Substitutions in a minibinder against LptA

The target is the lipopolysaccharide export system protein LptA from Rhodobacterales, possibly a single domain of it.

Target sequence: MLRRYLTAVLLLFAAPASAQTNIDLGGISADPNAPVEVTADNLNVDQETGSAVFSGNVVIGQGDLRLSAPQVQVTYSDATGDITRLQASGGVTFATPTEAAEAAEADYDLVAGTLTMTGDVLLTQGASALSAERMVVNLDTGTAQMTGRVRTVFRQDGNN

Starting minibinder, 88 residues: DKLREKLSKIIEEEARKIKEVLEKRGVDPDIPVKEEVEVEGQKFILELFLLKEVKDFYIYMLVARNIEKGKIEGVKVFKVKKPKKKHQ

Predicted structure:
Amino acid sequence: MLRRYLTAVLLLFAAPASAQTNIDLGGISADPNAPVEVTADNLNVDQETGSAVFSGNVVIGQGDLRLSAPQVQVTYSDATGDITRLQASGGVTFATPTEAAEAAEADYDLVAGTLTMTGDVLLTQGASALSAERMVVNLDTGTAQMTGRVRTVFRQDGNN
Amino acid sequence: DKLREKLSKIIEEEARKIKEVLEKRGVDPDIPVKEEVEVEGQKFILELFLLKEVKDFYIYMLVARNIEKGKIEGVKVFKVKKPKKKHQ
Repeated sequence: MLRRYLTAVLLLFAAPASAQTNIDLGGISADPNAPVEVTADNLNVDQETGSAVFSGNVVIGQGDLRLSAPQVQVTYSDATGDITRLQASGGVTFATPTEAAEAAEADYDLVAGTLTMTGDVLLTQGASALSAERMVVNLDTGTAQMTGRVRTVFRQDGNN
Repeated sequence: DKLREKLSKIIEEEARKIKEVLEKRGVDPDIPVKEEVEVEGQKFILELFLLKEVKDFYIYMLVARNIEKGKIEGVKVFKVKKPKKKHQ
């Protein structure tokens, strides 16, 4: 009785306000100390804030991770000159070789090794998808925690 | 990939050279003339941007723009010691 099963377990309980879902991102962990690679059309510098803002088809790479957005603000360490934070906006796509996610915004804290995605988050793993208001990825462990109206969407093999 | 690794190494080395020149000569923080480099058959213009002036340092970003594609494909942030004023 394959059908009763997916509906009863996941869809019925997708709405608890306190629900959290931990997801293994296929064991891929990015080294937060790996070089940060940037592709973009433009760079603007706001010297009042010391902010560097990349715009136009921005792609951030670090190891196997790719983060794409129309705009990314870069924060750096005054002490070392290293990039320490990347704040992406305007519709963000995150990808590893095995997972992809979409959200309105992302905040990559390279010091903490965490990537926070917010705003209509959709995570896909193979044929399965999860939606939430927020997702925090721990790049040291390769795991993600989704919170806020977490819902599961399956793409059944019978529908292929 | 090989292009990105080689480009990253070249940008780091050029940033180091720029830092050494600016610190040794004590020149104004004017940006050096753009430098063209070739990596894996692709030509890049290196551009230097002043991000911020803090008490004892200038903070710069060196970017590599692919000439044919017109896209930024490499970056490096580094700091440069301010020259002391020769006063008194």

Every structure and every effect on binding described here is a computer prediction, with nothing measured.

E73→P, applied to the starting binder, yields a much looser predicted binder. E73 lies in the binder's fourth strand and only grazes target V38 and T39, yet with proline the model no longer settles on a reliable complex. The backbone is the likely cause. Proline lacks an amide hydrogen and fits poorly in a strand, and its neighbour, binder I72, makes a backbone hydrogen bond with target A40. The starting design remains the current lead.

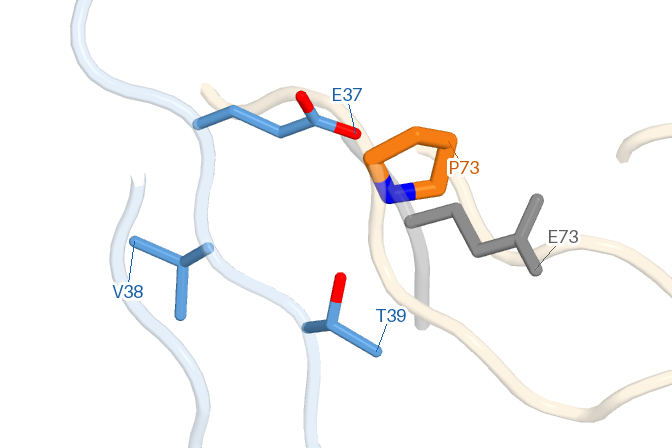
E73→P near target E37, V38 and T39, with the old side chain in gray, the new one in orange and target residues in blue. These views use one predicted model apiece and draw its polar contacts as dashes; the discussion ignores those that don't recur across predictions.

The predicted change in binding for V77→I is a large increase. Further along the fourth strand, binder V77 rests against target Y76 and G81. Isoleucine keeps those contacts and also reaches target I83. It retains the β-branching that suits a strand, and its extra carbon plausibly fills hydrophobic space that valine leaves open. This variant becomes the current lead.

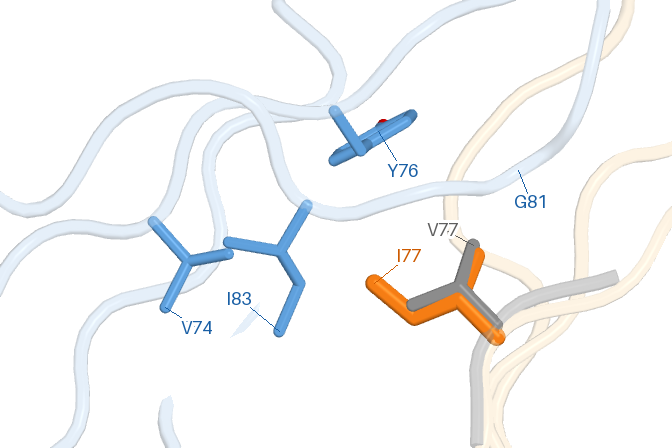
V77→I with target V74, Y76, G81 and I83.

With F49→Y, the binder is expected to hold the target about as well as the current lead does. F49, in the second strand, lies against target L43 and V45. Tyrosine stays on L43 but loses V45. The shared aromatic ring seems to do what is needed here, and the hydroxyl brings no evident benefit. F49 is kept.

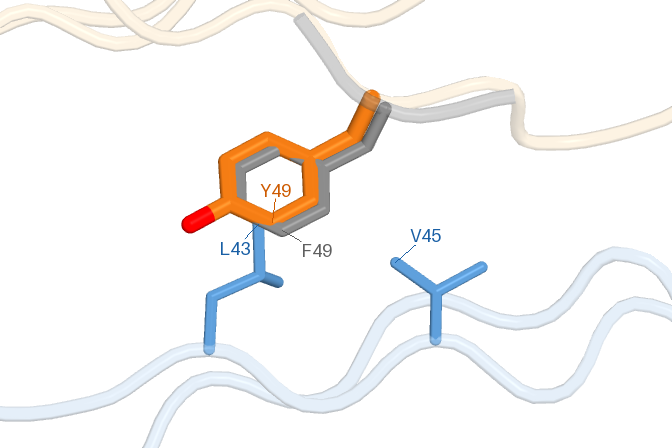
F49→Y beside target L43 and V45.

For R4→W, predicted binding is flat. From the binder's helix, R4 lies against target E37, forms a salt bridge with it and hydrogen-bonds to target T39. Tryptophan gives up the polar interactions and lays its ring against target P35 and E37. The new packing may offset the loss, or the position may simply contribute little. The lead keeps R4.

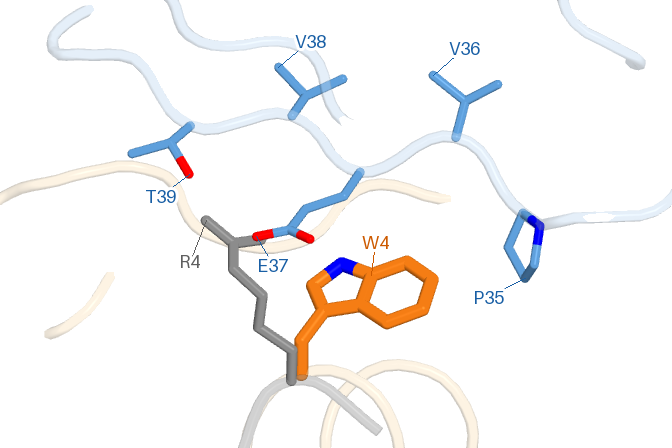
R4→W with the target stretch from P35 to T39.

The E73→K variant's predicted affinity sinks below that of the current lead. Glutamate makes only glancing contact with target V38, and lysine does little more, brushing V38 and T39. These contacts do not explain the decline. Reversing the charge might disturb the binder's own electrostatics, but that is conjecture. E73 stays.

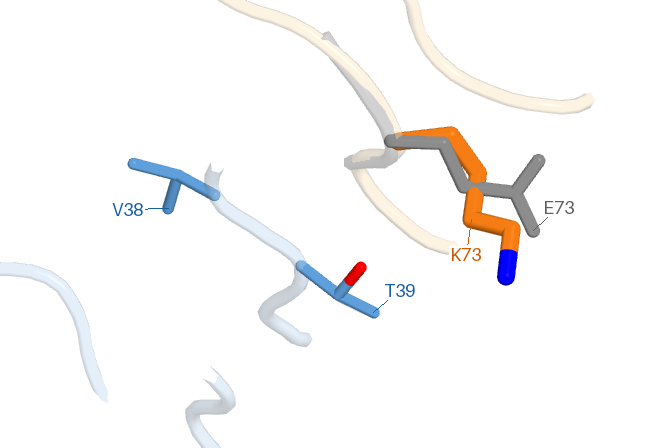
E73→K next to target V38 and T39.

L51→V/V54→I/K71→L yields a far weaker binder in the prediction. In the lead, the second strand sets L51 against target V45 and Y76 and V54 just within reach of target D78, while K71 in the fourth strand forms a salt bridge with target D41. The variant has no dependable docked arrangement, so its contacts cannot be read. Shortening a hydrophobic side chain and removing a charge pair could both hurt, but the loss cannot be assigned to any one substitution. None is carried forward.

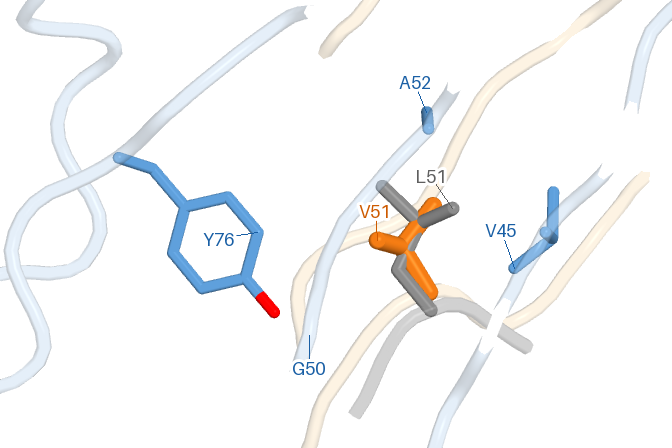
L51→V with target V45, G50, A52 and Y76.

For L51→F, the computed change in binding is a large decrease. Leucine fits against target V45 and Y76, whereas with phenylalanine the model cannot place the binder with any certainty. Both side chains are hydrophobic, so size and shape are the likely issue: the rigid ring may not fit the space that leucine occupies. L51 is retained.

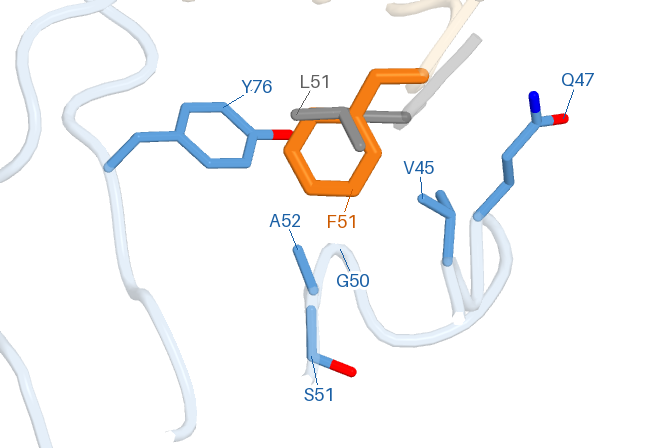
L51→F among target V45, Q47, G50, S51, A52 and Y76.

With R65→F, the binder is predicted to hold the target much more loosely. R65, in the third strand, donates a hydrogen bond to the backbone of target D41. The phenylalanine side chain cannot do this and finds no lasting partner on the target. Binder M61 also loses its contact with target L43, which suggests that the arginine helps seat the whole strand. The lead is unchanged.

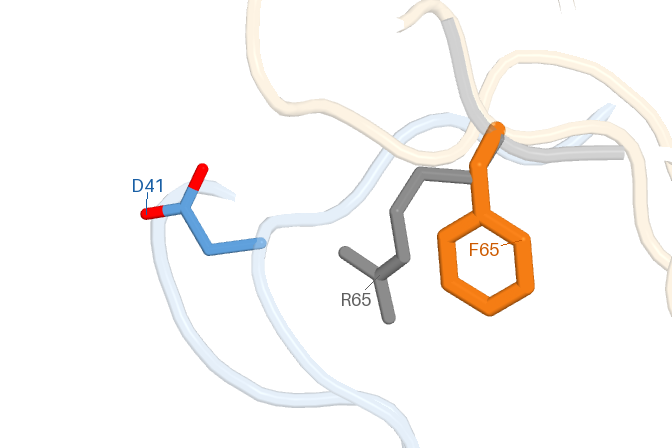
R65→F near target D41.

For I72→L, predicted binding is sharply down. Binder I72 pairs its backbone with target A40 and sits against target N42, L43 and F54. Leucine keeps all of these, so the contacts alone do not account for the drop. One possibility is that β-branched isoleucine holds the fourth strand in shape better, or fits this hydrophobic surface more closely than its isomer. I72 stays.

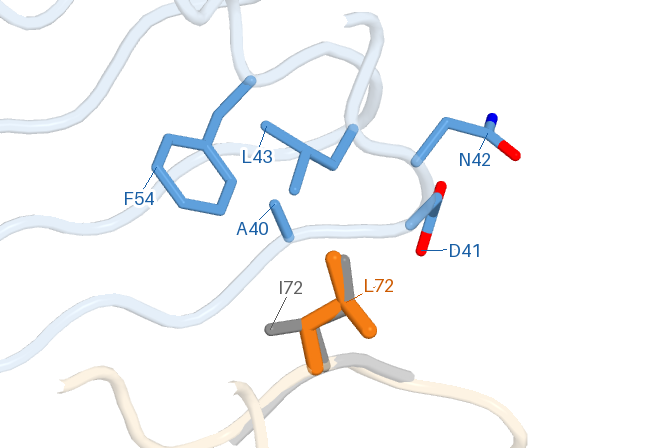
I72→L with target A40, D41, N42, L43 and F54.

The modelled affinity of the L51→I/E73→I/K79→R variant falls far below that of the current lead. Binder I51 keeps target V45 and Y76 and adds G50, and I73 only skims target V38 and T39. At the far end of the fourth strand, R79 touches target A79 and hydrogen-bonds to its backbone, just as lysine does. No lost contact explains the result. Positions 51 and 73 are suspects, since each has already responded badly to single substitutions, but this variant isolates neither. The set is dropped.

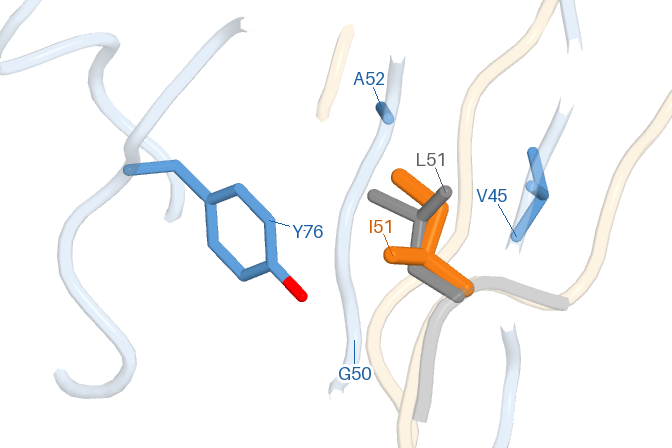
L51→I with target V45, G50, A52 and Y76.

G74→F yields a looser predicted binder than the current lead. This fourth-strand glycine is only marginally in contact with target V38, and the much larger phenylalanine gains nothing more. Meanwhile binder M61 comes away from target L43. The added bulk may shift the binder's sheet enough to loosen packing elsewhere. G74 is kept.

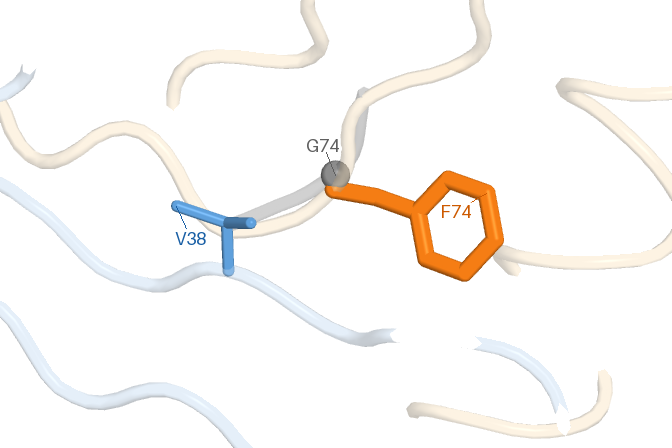
G74→F beside target V38.

The predicted change in binding for K71→R is an increase. Binder K71 offers only its salt bridge with target D41. Arginine preserves that bridge, lies along target T39 and A40, and hydrogen-bonds to T39 and to the backbone of target G56 and N57. Its longer reach and broad guanidinium group probably let it tie the target's strand and the adjoining loop to the binder at once. This variant becomes the current lead, carrying I77 and R71.

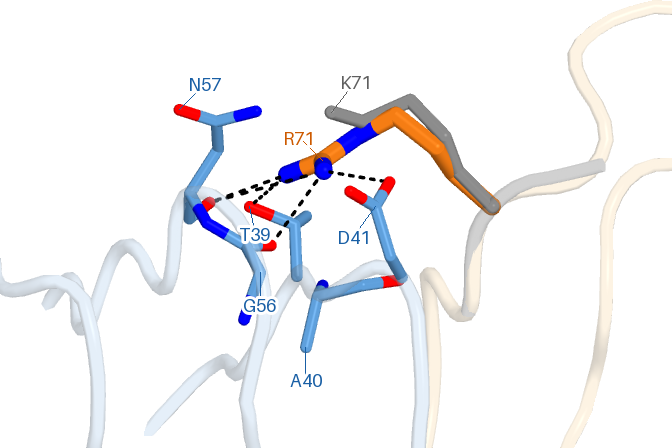
K71→R with target T39, A40, D41, G56 and N57.

With R71→M, the binder is expected to grip the target more loosely than the current lead. Methionine still touches target A40, but the salt bridge to D41 and the contacts with T39, G56 and N57 are gone. Binder I77 also loses target I83. A long side chain alone appears insufficient at this polar site, where charge and hydrogen-bond donors seem to matter. R71 stays.

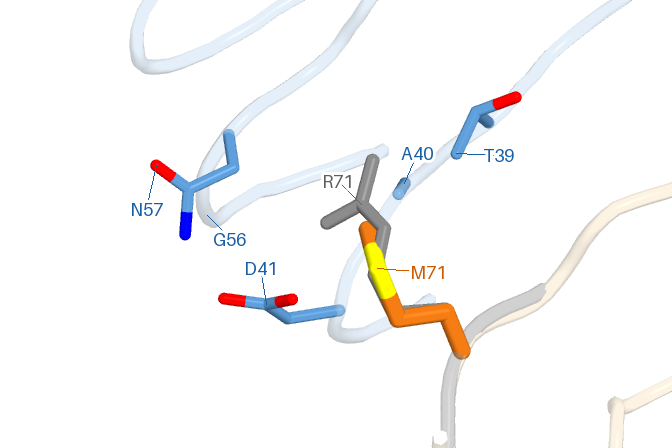
R71→M with target T39, A40, D41, G56 and N57.

For S8→R/Y58→F/K79→R, predicted binding is up. In the helix, S8 has no consistent contact with the target, whereas R8 reaches target P35. Position 58, in the third strand, makes no lasting target contact as either tyrosine or phenylalanine. Binder R79 keeps lysine's interactions with target A79 and adds a hydrogen bond to the backbone of target D78. Either new contact could help, as could an effect of F58 within the binder, and their shares cannot be separated. All three substitutions enter the current lead.

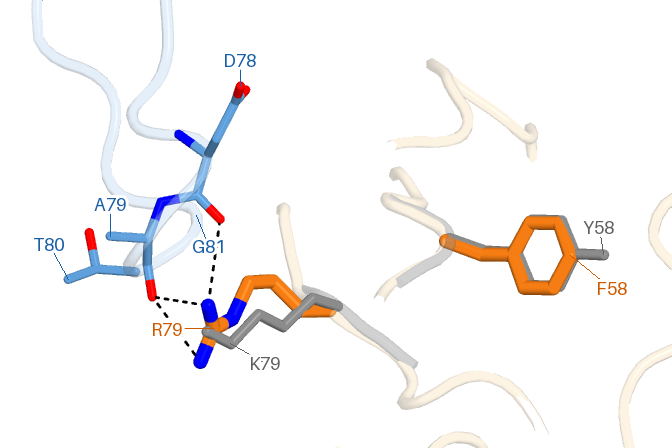
K79→R and Y58→F, with target D78, A79, T80 and G81.

The R79→Q variant's computed affinity stays about level with the current lead. Glutamine keeps the hydrogen bond to the backbone of target A79, while losing the packing against that residue and the bond to target D78. A neutral donor therefore seems adequate here, which weakens the case that arginine's extra bond drove the preceding gain. R79 is retained.

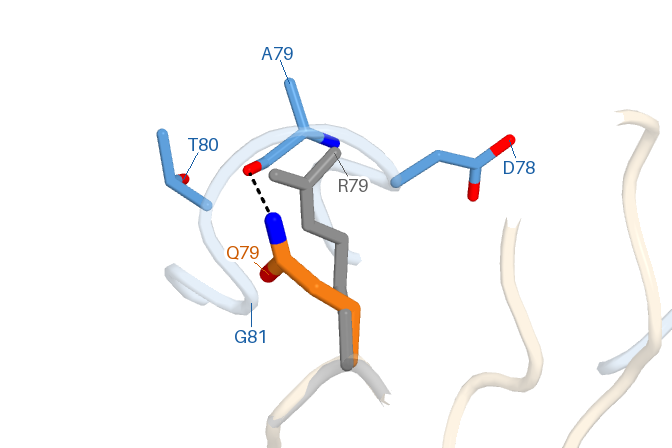
R79→Q at the target loop of D78, A79, T80 and G81.

M61→L yields a binder predicted to be roughly equivalent to the current lead. From the third strand, M61 touches target L43 and F54, and leucine keeps only L43. That is the contact lost in the R65→F and G74→F variants, so it may be the more important one, although those variants changed other things too. The lead keeps M61.

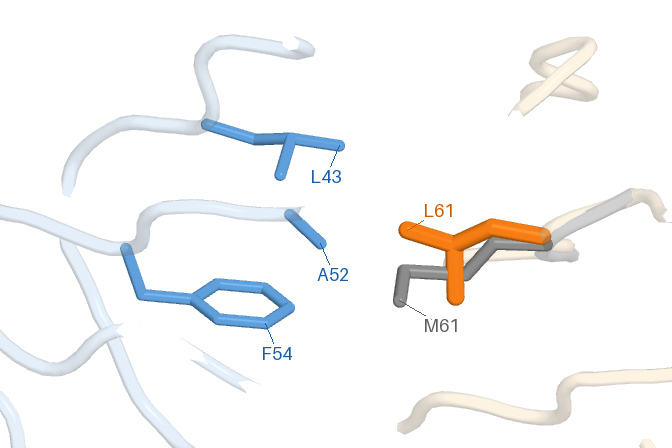
M61→L with target L43, A52 and F54.

For V54→L, essentially no change in binding is predicted. Binder V54 now rests against target D78, and leucine does the same. A larger hydrocarbon side chain presumably has little to gain next to a charged loop residue. V54 stays.

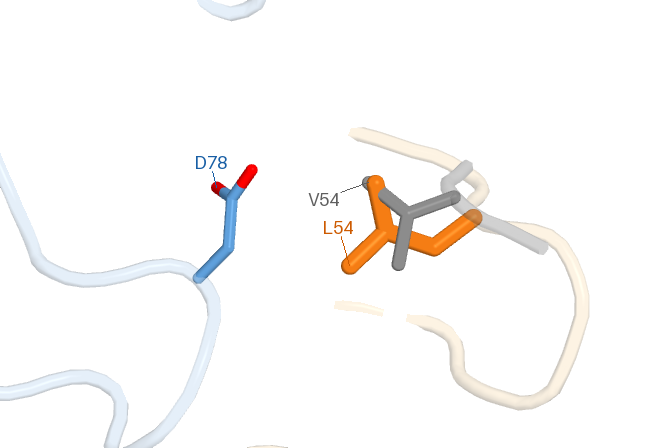
V54→L beside target D78.

The best design overall is the starting binder with S8→R/Y58→F/K71→R/V77→I/K79→R. Its predicted binding is far better than that of the start, and its interface is modelled with confidence.

Final sequence: DKLREKLRKIIEEEARKIKEVLEKRGVDPDIPVKEEVEVEGQKFILELFLLKEVKDFFIYMLVARNIEKGRIEGVKIFRVKKPKKKHQ

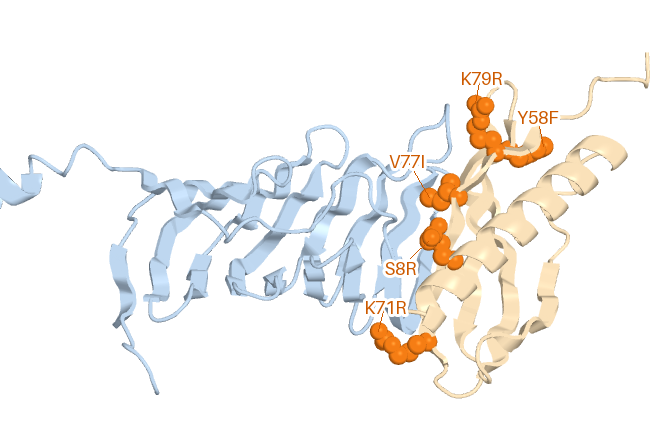
The whole final complex, with the target in pale blue, the binder in pale orange and the side chains that differ from the start as orange spheres.

Against this target, the predictions favor a binder whose sheet pairs with the backbone at target A40 and covers the hydrophobic surface of target V38, L43, V45, F54 and Y76 with closely fitted side chains. Binder position 72 prefers isoleucine to leucine, and position 51 does best with leucine among the residues tried. Isoleucine at 77, against target Y76 and G81, gives the largest gain, although its contact with target I83 does not persist in the final model. Fit is more forgiving at binder 49, which accepts phenylalanine or tyrosine, at 61, which accepts methionine or leucine, and at 54, which accepts valine or leucine.

Around target D41, the predictions favor long, positively charged hydrogen-bond donors: arginine at binder 65 for the backbone, and arginine at 71 for the carboxylate and the nearby G56–N57 loop. Toward the edges, arginine or glutamine at binder 79 can bond to the backbone of target A79, and arginine or tryptophan serves at 4. R8 and F58 are supported only as part of a group.

The changes disfavored in the predictions are hydrophobic replacements at binder 65 or 71, an aromatic ring at 51 or 74, and proline or lysine in place of E73. The fourth strand calls for particular care, because even residues that hardly meet the target there can change predicted binding.